# Reshaping a nanobody against a Ryanbacteria protein

The target is an RNA polymerase alpha subunit C-terminal domain-containing protein from Candidatus Ryanbacteria, possibly just one domain of it.

Target sequence: MSYEKYILRLILEIPLSEFDGDMRMPTRLETSMRVANVHTLREIFTQYQNQAALLSATQVGKKTVRDFVAILMELEKRHGVRFDWLEHPKT

Starting nanobody (VHH): QVQLQESGGGLVQAGGSLRLSCAASGSSSRISIMGWYRQAPGKLRELVAAIQLFGSTAYADSVKGRFTISRDNAKNTVYLQMNSLKAEDTAVYYCNARRTRRSDYAEYWGQGTQVTVSS

This is the structural model for those sequences.
Amino acid sequence: MSYEKYILRLILEIPLSEFDGDMRMPTRLETSMRVANVHTLREIFTQYQNQAALLSATQVGKKTVRDFVAILMELEKRHGVRFDWLEHPKT
Amino acid sequence: QVQLQESGGGLVQAGGSLRLSCAASGSSSRISIMGWYRQAPGKLRELVAAIQLFGSTAYADSVKGRFTISRDNAKNTVYLQMNSLKAEDTAVYYCNARRTRRSDYAEYWGQGTQVTVSS
């Protein structure tokens, strides 16, 4: 399966606040990340190496992480990219 | 709907330069990523270069150092400056645009512009 590695790099650098509409990041995540001076997906993935680590962030609970994961999965589908931070079913 | 119009293709000698432009029109929120793909006869379409709204860029290894992508966000226009052209750069070049909204998905393609590099 071929994935768009170059497009992935660009998506990782989009400010979290620029995702809008159905792809808008959960408000609690945006607030927590802004306080932590984290502004992009790359920075989230660097500072929080997995979902368990992200749960430790202030104001970030299980629902917030679930909603974030759903957004990431939709980004993968739309853009043909794969986030190593997500666990994917083996094929 | 977003519509993409490429321009700037043509015939050029090896070692020469061309500048491609792609203007996006139609109703739109901001376009997150714009870029260029190319396809030669009998080959798969491949990414050439892409640029996101705030200036980050990506280039295929085969064009790094020779091609430069830029964008004018006020005009929703992307440019590809192609220098040191080689015969292997001969292809139809397609403009591509991507938005991050689900309801306004998705990926838009231009009709293509031919670039032919002669030896």
């Amino acid at each position: 399966m071929s994935y768009e590695k170059y497009i992935l790099r660009l998506i990782l650098e989009i400010p979290l606040s620029e995702f809008d509409g159905d792809m808008r990041m959960p408000t609690r995540l945006e607030t927590s990340m802004r306080v932590a001076n984290v502004h992009t997906l790359r920075e989230i993935f660097t500072q929080y190496q997995n979902q368990a680590a992200l749960l430790s962030a202030t104001q970030v609970g299980k629902k917030t992480v679930r909603d974030f994961v759903a957004i990431l999965m939709e980004l993968e589908k739309r853009h043909g990219v794969r986030f190593d931070w997500l666990e994917h079913p083996k094929t | 709907q977003v519509q993409l119009q490429e321009s700037g293709g043509g015939l050029v000698q090896a070692g020469g330069s061309l500048r491609l432009s792609c203007a996006a029109s139609g109703s739109s929120s901001r376009i997150s990523i714009m870029g260029w793909y190319r396809q030669a006869p009998g080959k798969l379409r491949e990414l050439v270069a892409a640029i996101q709204l705030f200036g980050s860029t990506a280039y295929a290894d085969s064009v790094k150092g020779r091609f430069t992508i830029s964008r004018d966000n006020a005009k929703n226009t992307v440019y590809l400056q192609m220098n040191s052209l080689k015969a292997e750069d001969t292809a139809v070049y397609y403009c591509n645009a991507r938005r991050t909204r689900r309801s306004d998905y998705a990926e838009y393609w231009g009709q293509g512009t031919q670039v032919t590099v002669s030896s």

Numbering runs sequentially along each chain, and residues belong to the nanobody unless labelled as the target's. All structures and binding verdicts here were computed, not measured.

The starting model covered a helical hydrophobic patch (target Tyr6, Ile7 and Leu10), an acidic stretch (target Glu18, Asp20 and Asp22) and another helical surface (target Glu74, Arg78 and His79). CDR1, CDR2 and the framework lay mainly against the patch and target Glu18, while CDR3 reached across the rest. Each round mutated the current lead, the best design so far.

## Round 1

Gln52 to Asn was paired with Phe54 to Arg, both in CDR2. Gln52 had touched target Leu10 and hydrogen-bonded to the backbone of target Glu13, while Phe54 lay against target Pro15 and Glu18.

The variant ranked lower and was dropped. Its binding position was uncertain, so the loss of the ring against proline is only a possible cause.

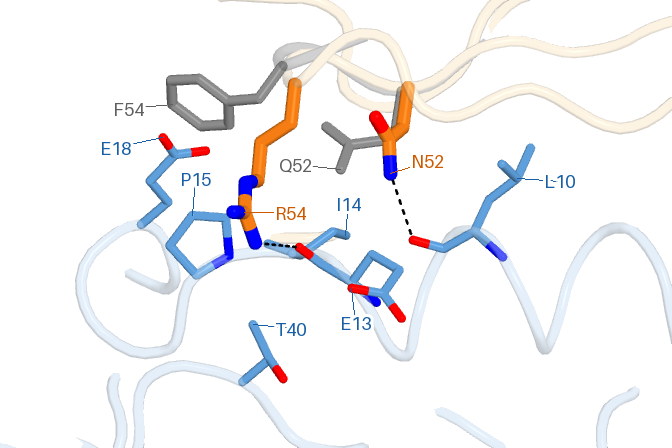
Phe54 to Arg and Gln52 to Asn near target Leu10, Glu13, Pro15 and Glu18, with old side chains gray, new ones orange and target residues blue. Each close-up shows one of several predicted models, with close polar atoms joined by dashes; only those that persist from model to model count as bonds in the text.

## Round 2

Ala58 to Glu altered a CDR2 contact with target Tyr6 and Leu10, and Thr100 to Leu altered a CDR3 contact with target Phe19.

The pair underperformed badly in silico. No reliable complex emerged to show which mutation was responsible.

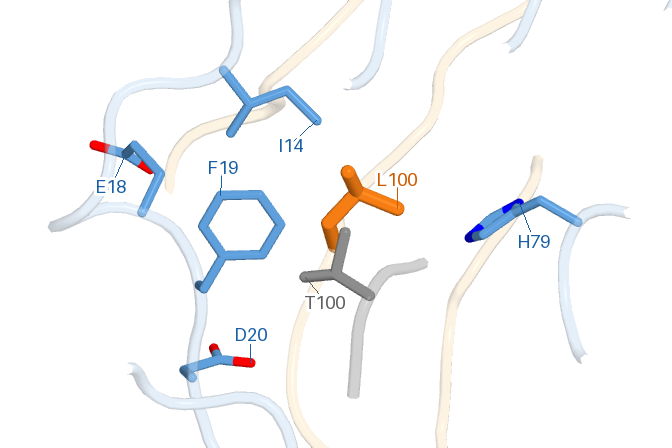
Thr100 to Leu beside target Ile14, Phe19 and His79.

## Round 3

The mutations were Phe54 to Ile, Ser56 to Glu and Arg102 to Lys. Phe54 had covered target Pro15 and Glu18, Ser56 grazed target Leu10 and Glu13, and Arg102 lay among target Asp22, Met23, Glu74 and Arg78.

Predicted affinity decreased, and the placement was doubtful. Glu56 may have been repelled by target Glu13, though either partner mutation could also have mattered.

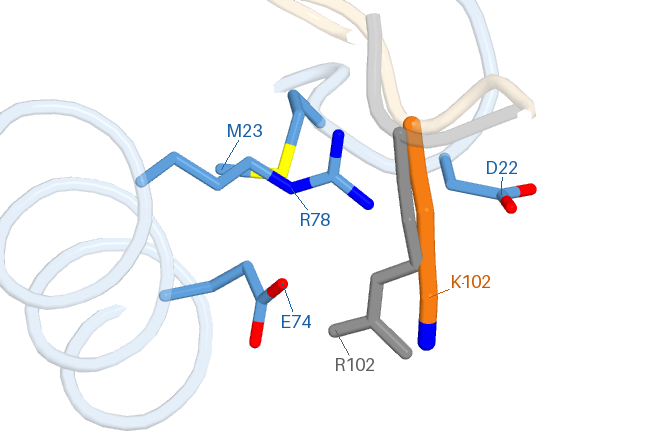
Arg102 to Lys among target Asp22, Met23, Glu74 and Arg78.

## Round 4

Ile33 to Val shortened a CDR1 side chain resting on target Ile7 and Leu10. Tyr105 to Asn replaced a CDR3 ring that leaned on target Arg78 and hydrogen-bonded to its backbone.

The design ranked far lower, without a dependable binding mode. Both smaller side chains plausibly covered less of the target.

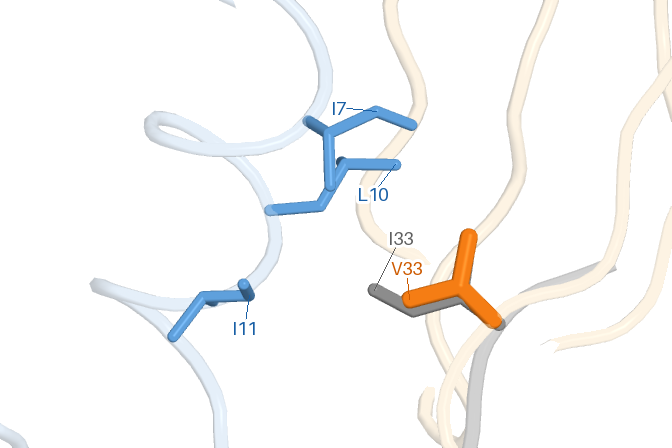
Ile33 to Val, overlaid on the earlier pose, near target Ile7, Leu10 and Ile11.

## Round 5

Ser56 to Thr and Tyr59 to Trp enlarged two peripheral residues, the first skimming target Leu10 and Glu13, the second target Tyr6.

This was computed to be unfavorable, and the starting design remained the lead. The complex was too uncertain to explain why.

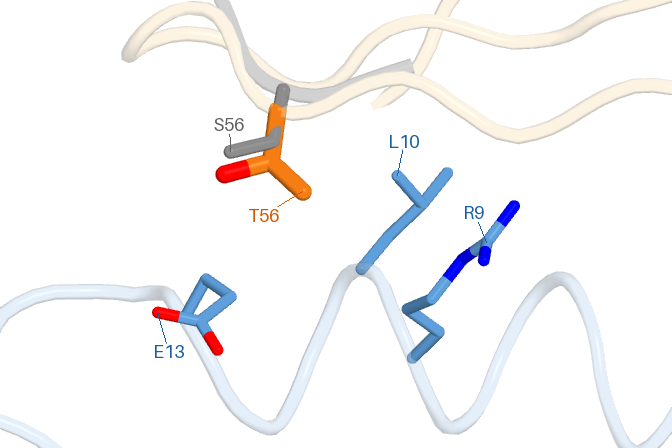
Ser56 to Thr near target Arg9, Leu10 and Glu13.

## Round 6

Thr100 to Leu returned at the contact with target Phe19, now with Asp104 to Ala, a CDR3 position with no lasting contact.

The variant outperformed the start in silico and became the current lead. Leu100 nestled among target Ile11, Ile14, Phe19 and His79, while Ala104 stayed clear. Filling that largely hydrophobic pocket probably helped, but since Leu100 also appeared in round 2, its partner mutation evidently mattered.

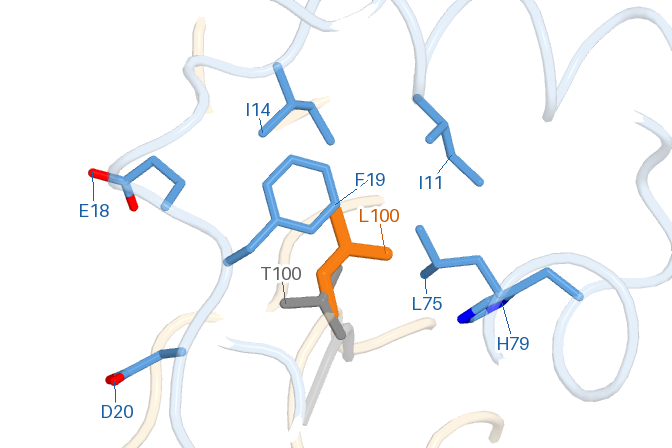
Thr100 to Leu among target Ile11, Ile14, Phe19 and His79.

## Round 7

Ile33 to Val, Tyr59 to Phe and Arg102 to Ser were combined. Ile33 had met target Ile7, Leu10 and Ile14, and Tyr59 brushed target Tyr6. Arg102 lay against target Asp22 and bonded to it through its own backbone.

Predicted affinity fell sharply, with no trustworthy placement. Lost hydrophobic bulk at 33 or lost charge at 102 could explain it.

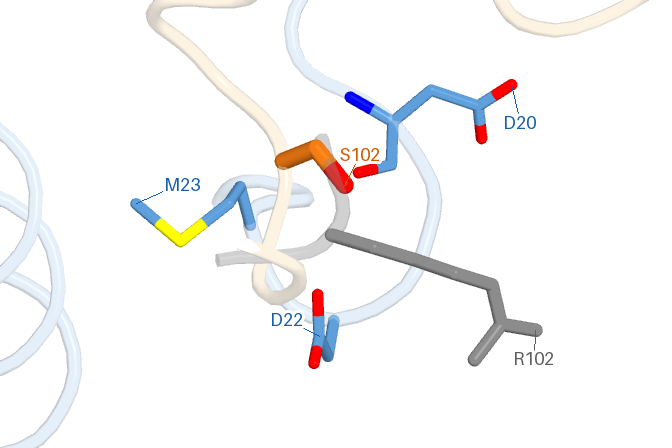
Arg102 to Ser, overlaid on the earlier pose, near target Asp20, Asp22 and Met23.

## Round 8

Next came Ile33 to Leu, Arg99 to Gly and Leu100 to Tyr. Ile33 and Leu100 had supplied the hydrophobic contacts just described, and the backbone of Arg99 hydrogen-bonded to target His79.

The combination was computed to be strongly unfavorable, and its geometry was unreliable. Tyrosine may have overfilled the pocket, or glycine may have loosened the loop.

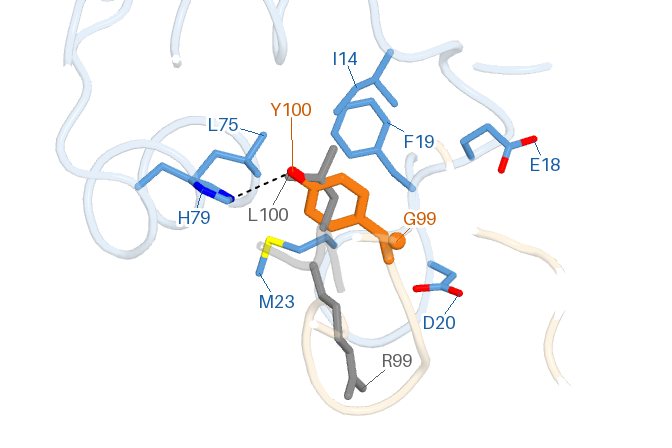
Leu100 to Tyr and Arg99 to Gly near target Ile14, Phe19 and His79.

## Round 9

CDR3 received Arg98 to Met, Arg99 to Tyr and Ser103 to Ile. Arg98 had formed a salt bridge with target Glu4, touched target Ile7 and hydrogen-bonded to target His79. The backbones of Arg99 and Ser103 bonded to target His79 and Arg78, respectively.

The variant ranked far lower and could not be placed with confidence. Methionine cannot reproduce arginine's polar bonds, which is one plausible cause.

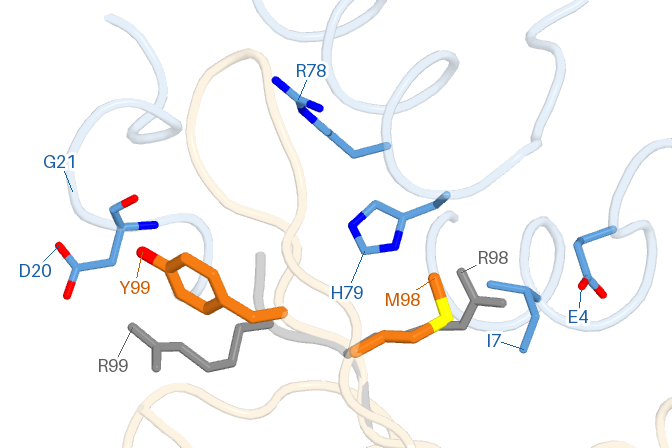
Arg98 to Met and Arg99 to Tyr, overlaid on the earlier pose, near target Glu4, Ile7 and His79.

## Round 10

Arg98 to Lys kept the charge facing target Glu4 and His79, while Leu100 to Phe put a ring at the pocket beside target Phe19.

In silico the pair underperformed heavily, leaving the binding mode unresolved. Lysine offers fewer hydrogen-bonding options than arginine, and phenylalanine may have been too bulky.

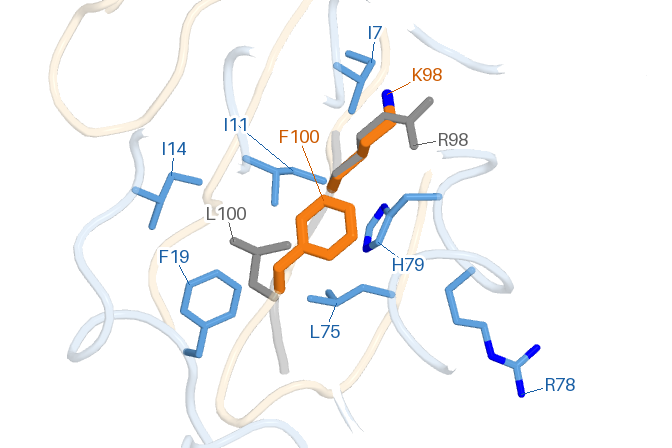
Leu100 to Phe and Arg98 to Lys, overlaid on the earlier pose, near target Ile7, Ile14, Phe19 and His79.

## Round 11

Ala58 to Val enlarged the side chain on target Tyr6 and Leu10. Arg99 to Ser shrank a residue that bonded to target His79 through its backbone.

The modelled interface improved, and both mutations were carried forward. Val58 additionally reached target Arg9, Ser99 kept the backbone bond, and Ser103 gained a hydrogen bond to target Asp22. Fuller coverage of the helix probably contributed, and the bond at 99 apparently needed no arginine.

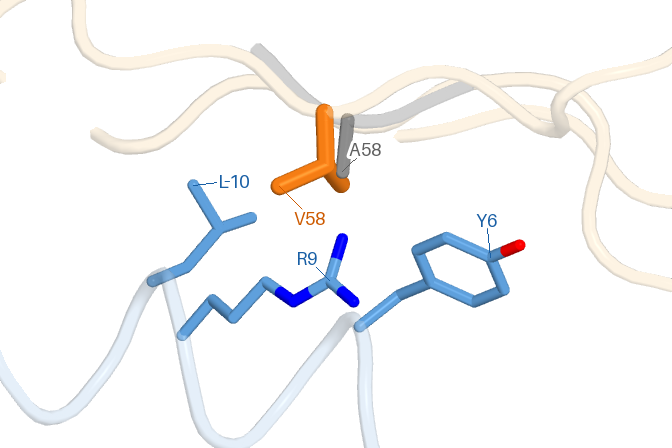
Ala58 to Val against target Tyr6, Arg9 and Leu10.

## Round 12

Arg30 to Thr replaced a CDR1 residue salt-bridged to target Glu18 and Asp20. Tyr105 to Leu replaced a ring that by then only grazed target Arg78.

Predicted affinity decreased steeply. Neither new residue held a contact, and Val58 lost touch with target Arg9. Removing positive charge from the acidic stretch was the likeliest cause.

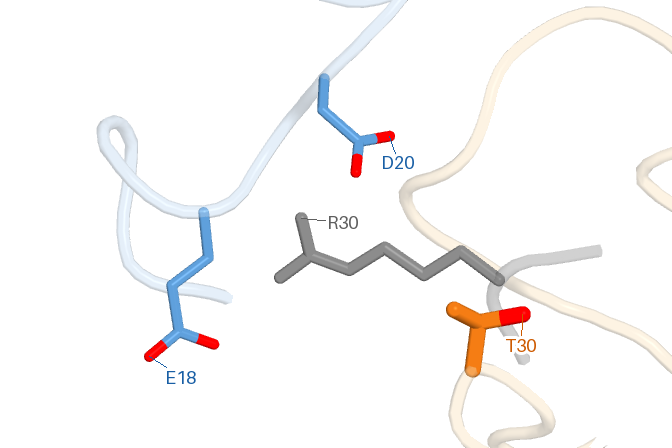
Arg30 to Thr near target Glu18 and Asp20.

## Round 13

Phe54 to Tyr added a hydroxyl at target Pro15 and Glu18. Arg101 to Ile replaced a residue with a salt bridge to target Asp20 and a backbone bond to target Arg78.

The modelled interface deteriorated greatly. Tyr54 gained a hydrogen bond to target Glu18, but Ile101 merely rested against target Asp20. The backbone bonds from Ser99 to target His79 and from Arg102 to target Arg78 also vanished, suggesting that Arg101 had helped seat the whole loop.

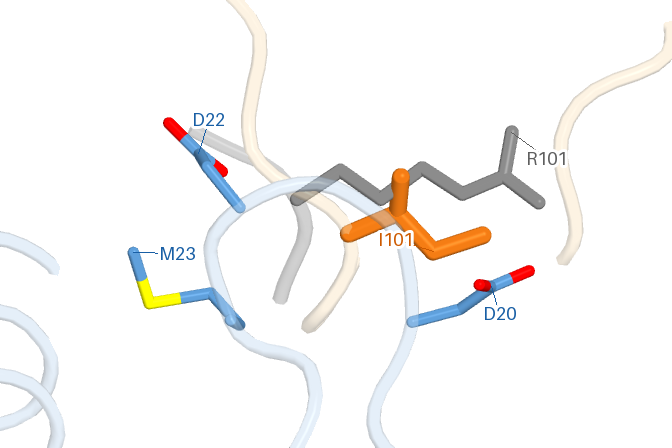
Arg101 to Ile near target Asp20, Asp22 and Met23.

## Round 14

The mutations were Ile51 to Leu, Ser99 to Thr and Leu100 to Pro. Ile51 had skimmed target Leu10, Ser99 bonded to target His79, and Leu100 met target Ile14, Phe19 and His79.

The design ranked far lower, with no credible placement. Proline restricts the backbone and has little reach, so it may have both distorted CDR3 and vacated the pocket.

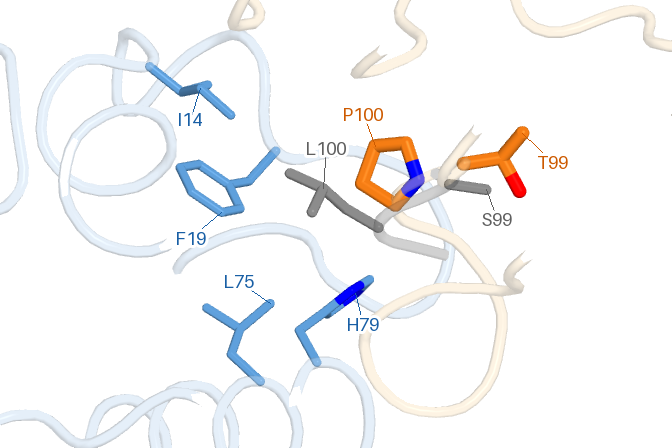
Leu100 to Pro and Ser99 to Thr, overlaid on the earlier pose, near target Ile14, Phe19 and His79.

## Round 15

Gln52 to Asn was joined by Leu53 to Arg and Tyr105 to Glu. Gln52 had rested on target Leu10, Leu53 had no persistent contact, and Tyr105 brushed target Arg78.

Predicted affinity increased, making this the current lead. Asn52 hydrogen-bonded to the backbone of target Leu10 and touched target Ile14, Arg53 formed a salt bridge with target Glu18, and Glu105 stayed peripheral. Unlike round 1, this added positive charge while keeping Phe54, which may explain the difference.

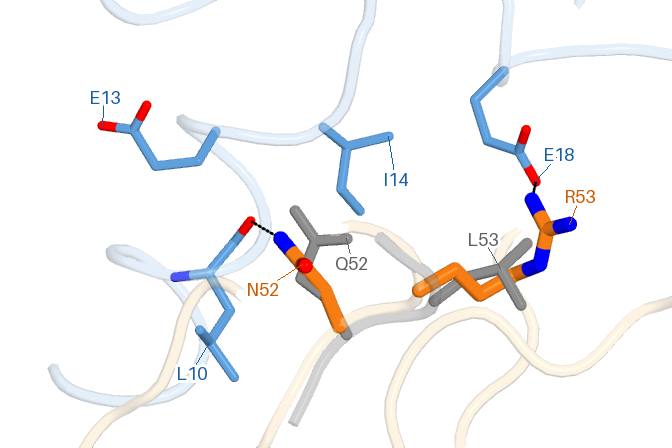
Gln52 to Asn and Leu53 to Arg near target Leu10, Ile14 and Glu18.

## Round 16

Arg30 to Lys altered a residue that no longer held a steady contact, and Ser56 to Thr altered one resting on target Glu13.

The variant ranked about level, so the lead was unchanged. Lys30 formed salt bridges with target Glu18 and Asp20, Thr56 added target Leu10, and framework residues reached target Tyr3. These extra contacts do not explain the flat result.

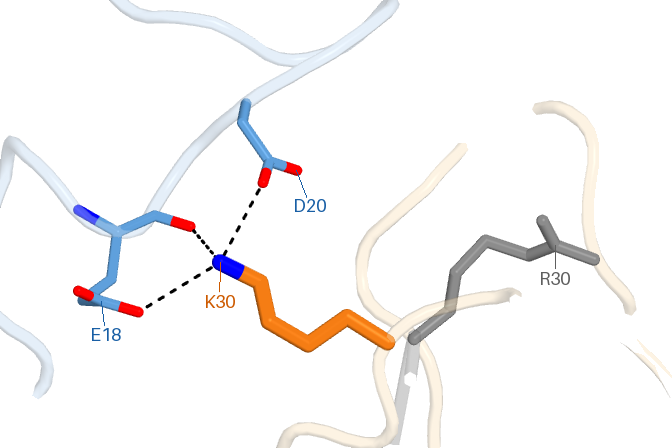
Arg30 to Lys near target Glu18 and Asp20.

## Round 17

Ser56 to Thr, beside target Glu13, was paired with Val58 to Glu, on target Tyr6, Arg9 and Leu10.

The pair was computed to be roughly neutral and was not kept. Thr56 again reached target Leu10, and Glu58 retained valine's contacts while adding a salt bridge to target Arg9. Leu100 gained target Leu75, but Arg102 lost a hydrogen bond to the backbone of target Asp22, so gains and losses may have cancelled. Glu58 was thus tolerable here, despite round 2.

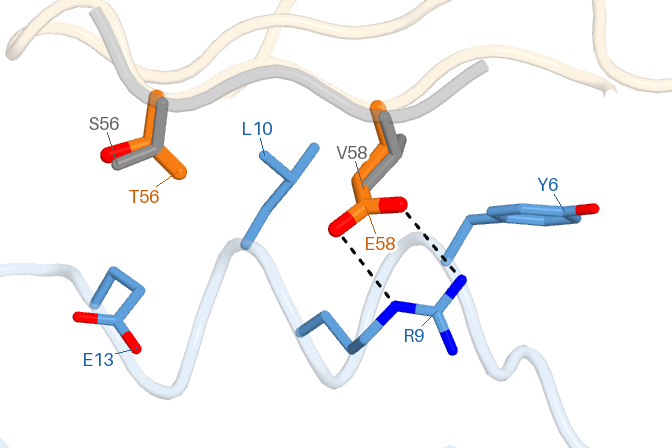
Val58 to Glu and Ser56 to Thr near target Tyr6, Arg9, Leu10 and Glu13.

## Round 18

CDR3 received Leu100 to Ile, Ser103 to Tyr and Glu105 to Arg. Leu100 had touched target Ile14 and Phe19, the backbone of Ser103 bonded to target Asp22, and Glu105 skimmed target Arg78.

The variant underperformed in silico. Ile100 added target Leu75 and Tyr103 leaned on target Asp22, but Arg98 no longer nestled against target His79. That loss, or repulsion between Arg105 and target Arg78, may have outweighed the gains.

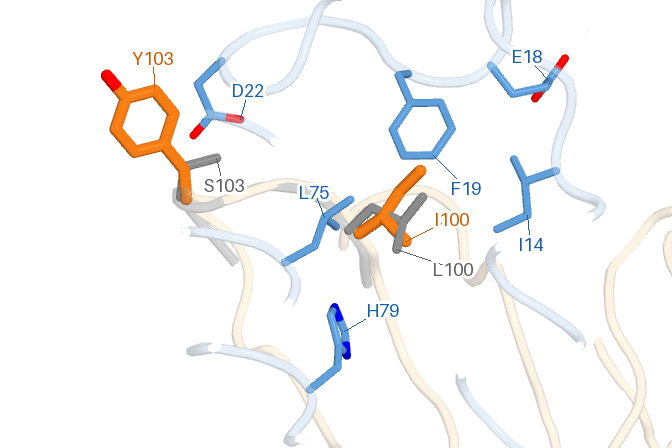
Leu100 to Ile and Ser103 to Tyr near target Ile14, Phe19, Asp22 and Leu75.

## The best design and what the target favors

The round 15 design was the best overall, ranking far above the start with a confidently modelled interface. It carried Asn52, Arg53, Val58, Ser99, Leu100, Ala104 and Glu105.

Final sequence: QVQLQESGGGLVQAGGSLRLSCAASGSSSRISIMGWYRQAPGKLRELVAAINRFGSTVYADSVKGRFTISRDNAKNTVYLQMNSLKAEDTAVYYCNARSLRRSAEAEYWGQGTQVTVSS

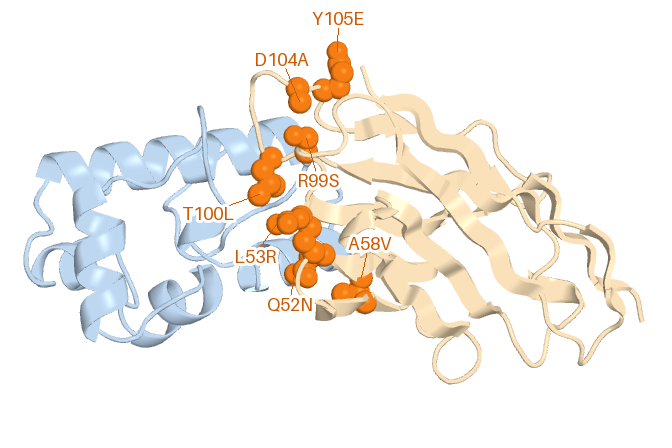
The final complex, with the target pale blue, the nanobody pale orange and side chains that differ from the start as orange spheres.

Because mutations always came in groups, preferences at single positions remain inferences. The predictions favor moderate-sized aliphatic side chains on the hydrophobic surfaces: Ile33 on target Leu10, Val58 on target Tyr6 and Leu10, and Leu100 against target Ile14 and Phe19. They also favor the Phe54 ring on target Pro15, with Asn52 bonding to the target backbone nearby.

Along the acidic stretch they favor positive charge, with Arg53 at target Glu18, Arg101 at target Asp20 and Arg102 by target Asp22 and Glu74. Arg98 and a series of CDR3 backbone bonds hold target His79, Arg78 and Asp22, leaving room for small side chains at 99, 103 and 104.

The predictions argue against aromatics or proline at 100, replacing Ile33 or the arginines at 98, 101 and 102, and stripping positive charge from around target Glu18 and Asp20. Extra contacts at 30, 56 and 58 brought no further predicted gain once that core was in place.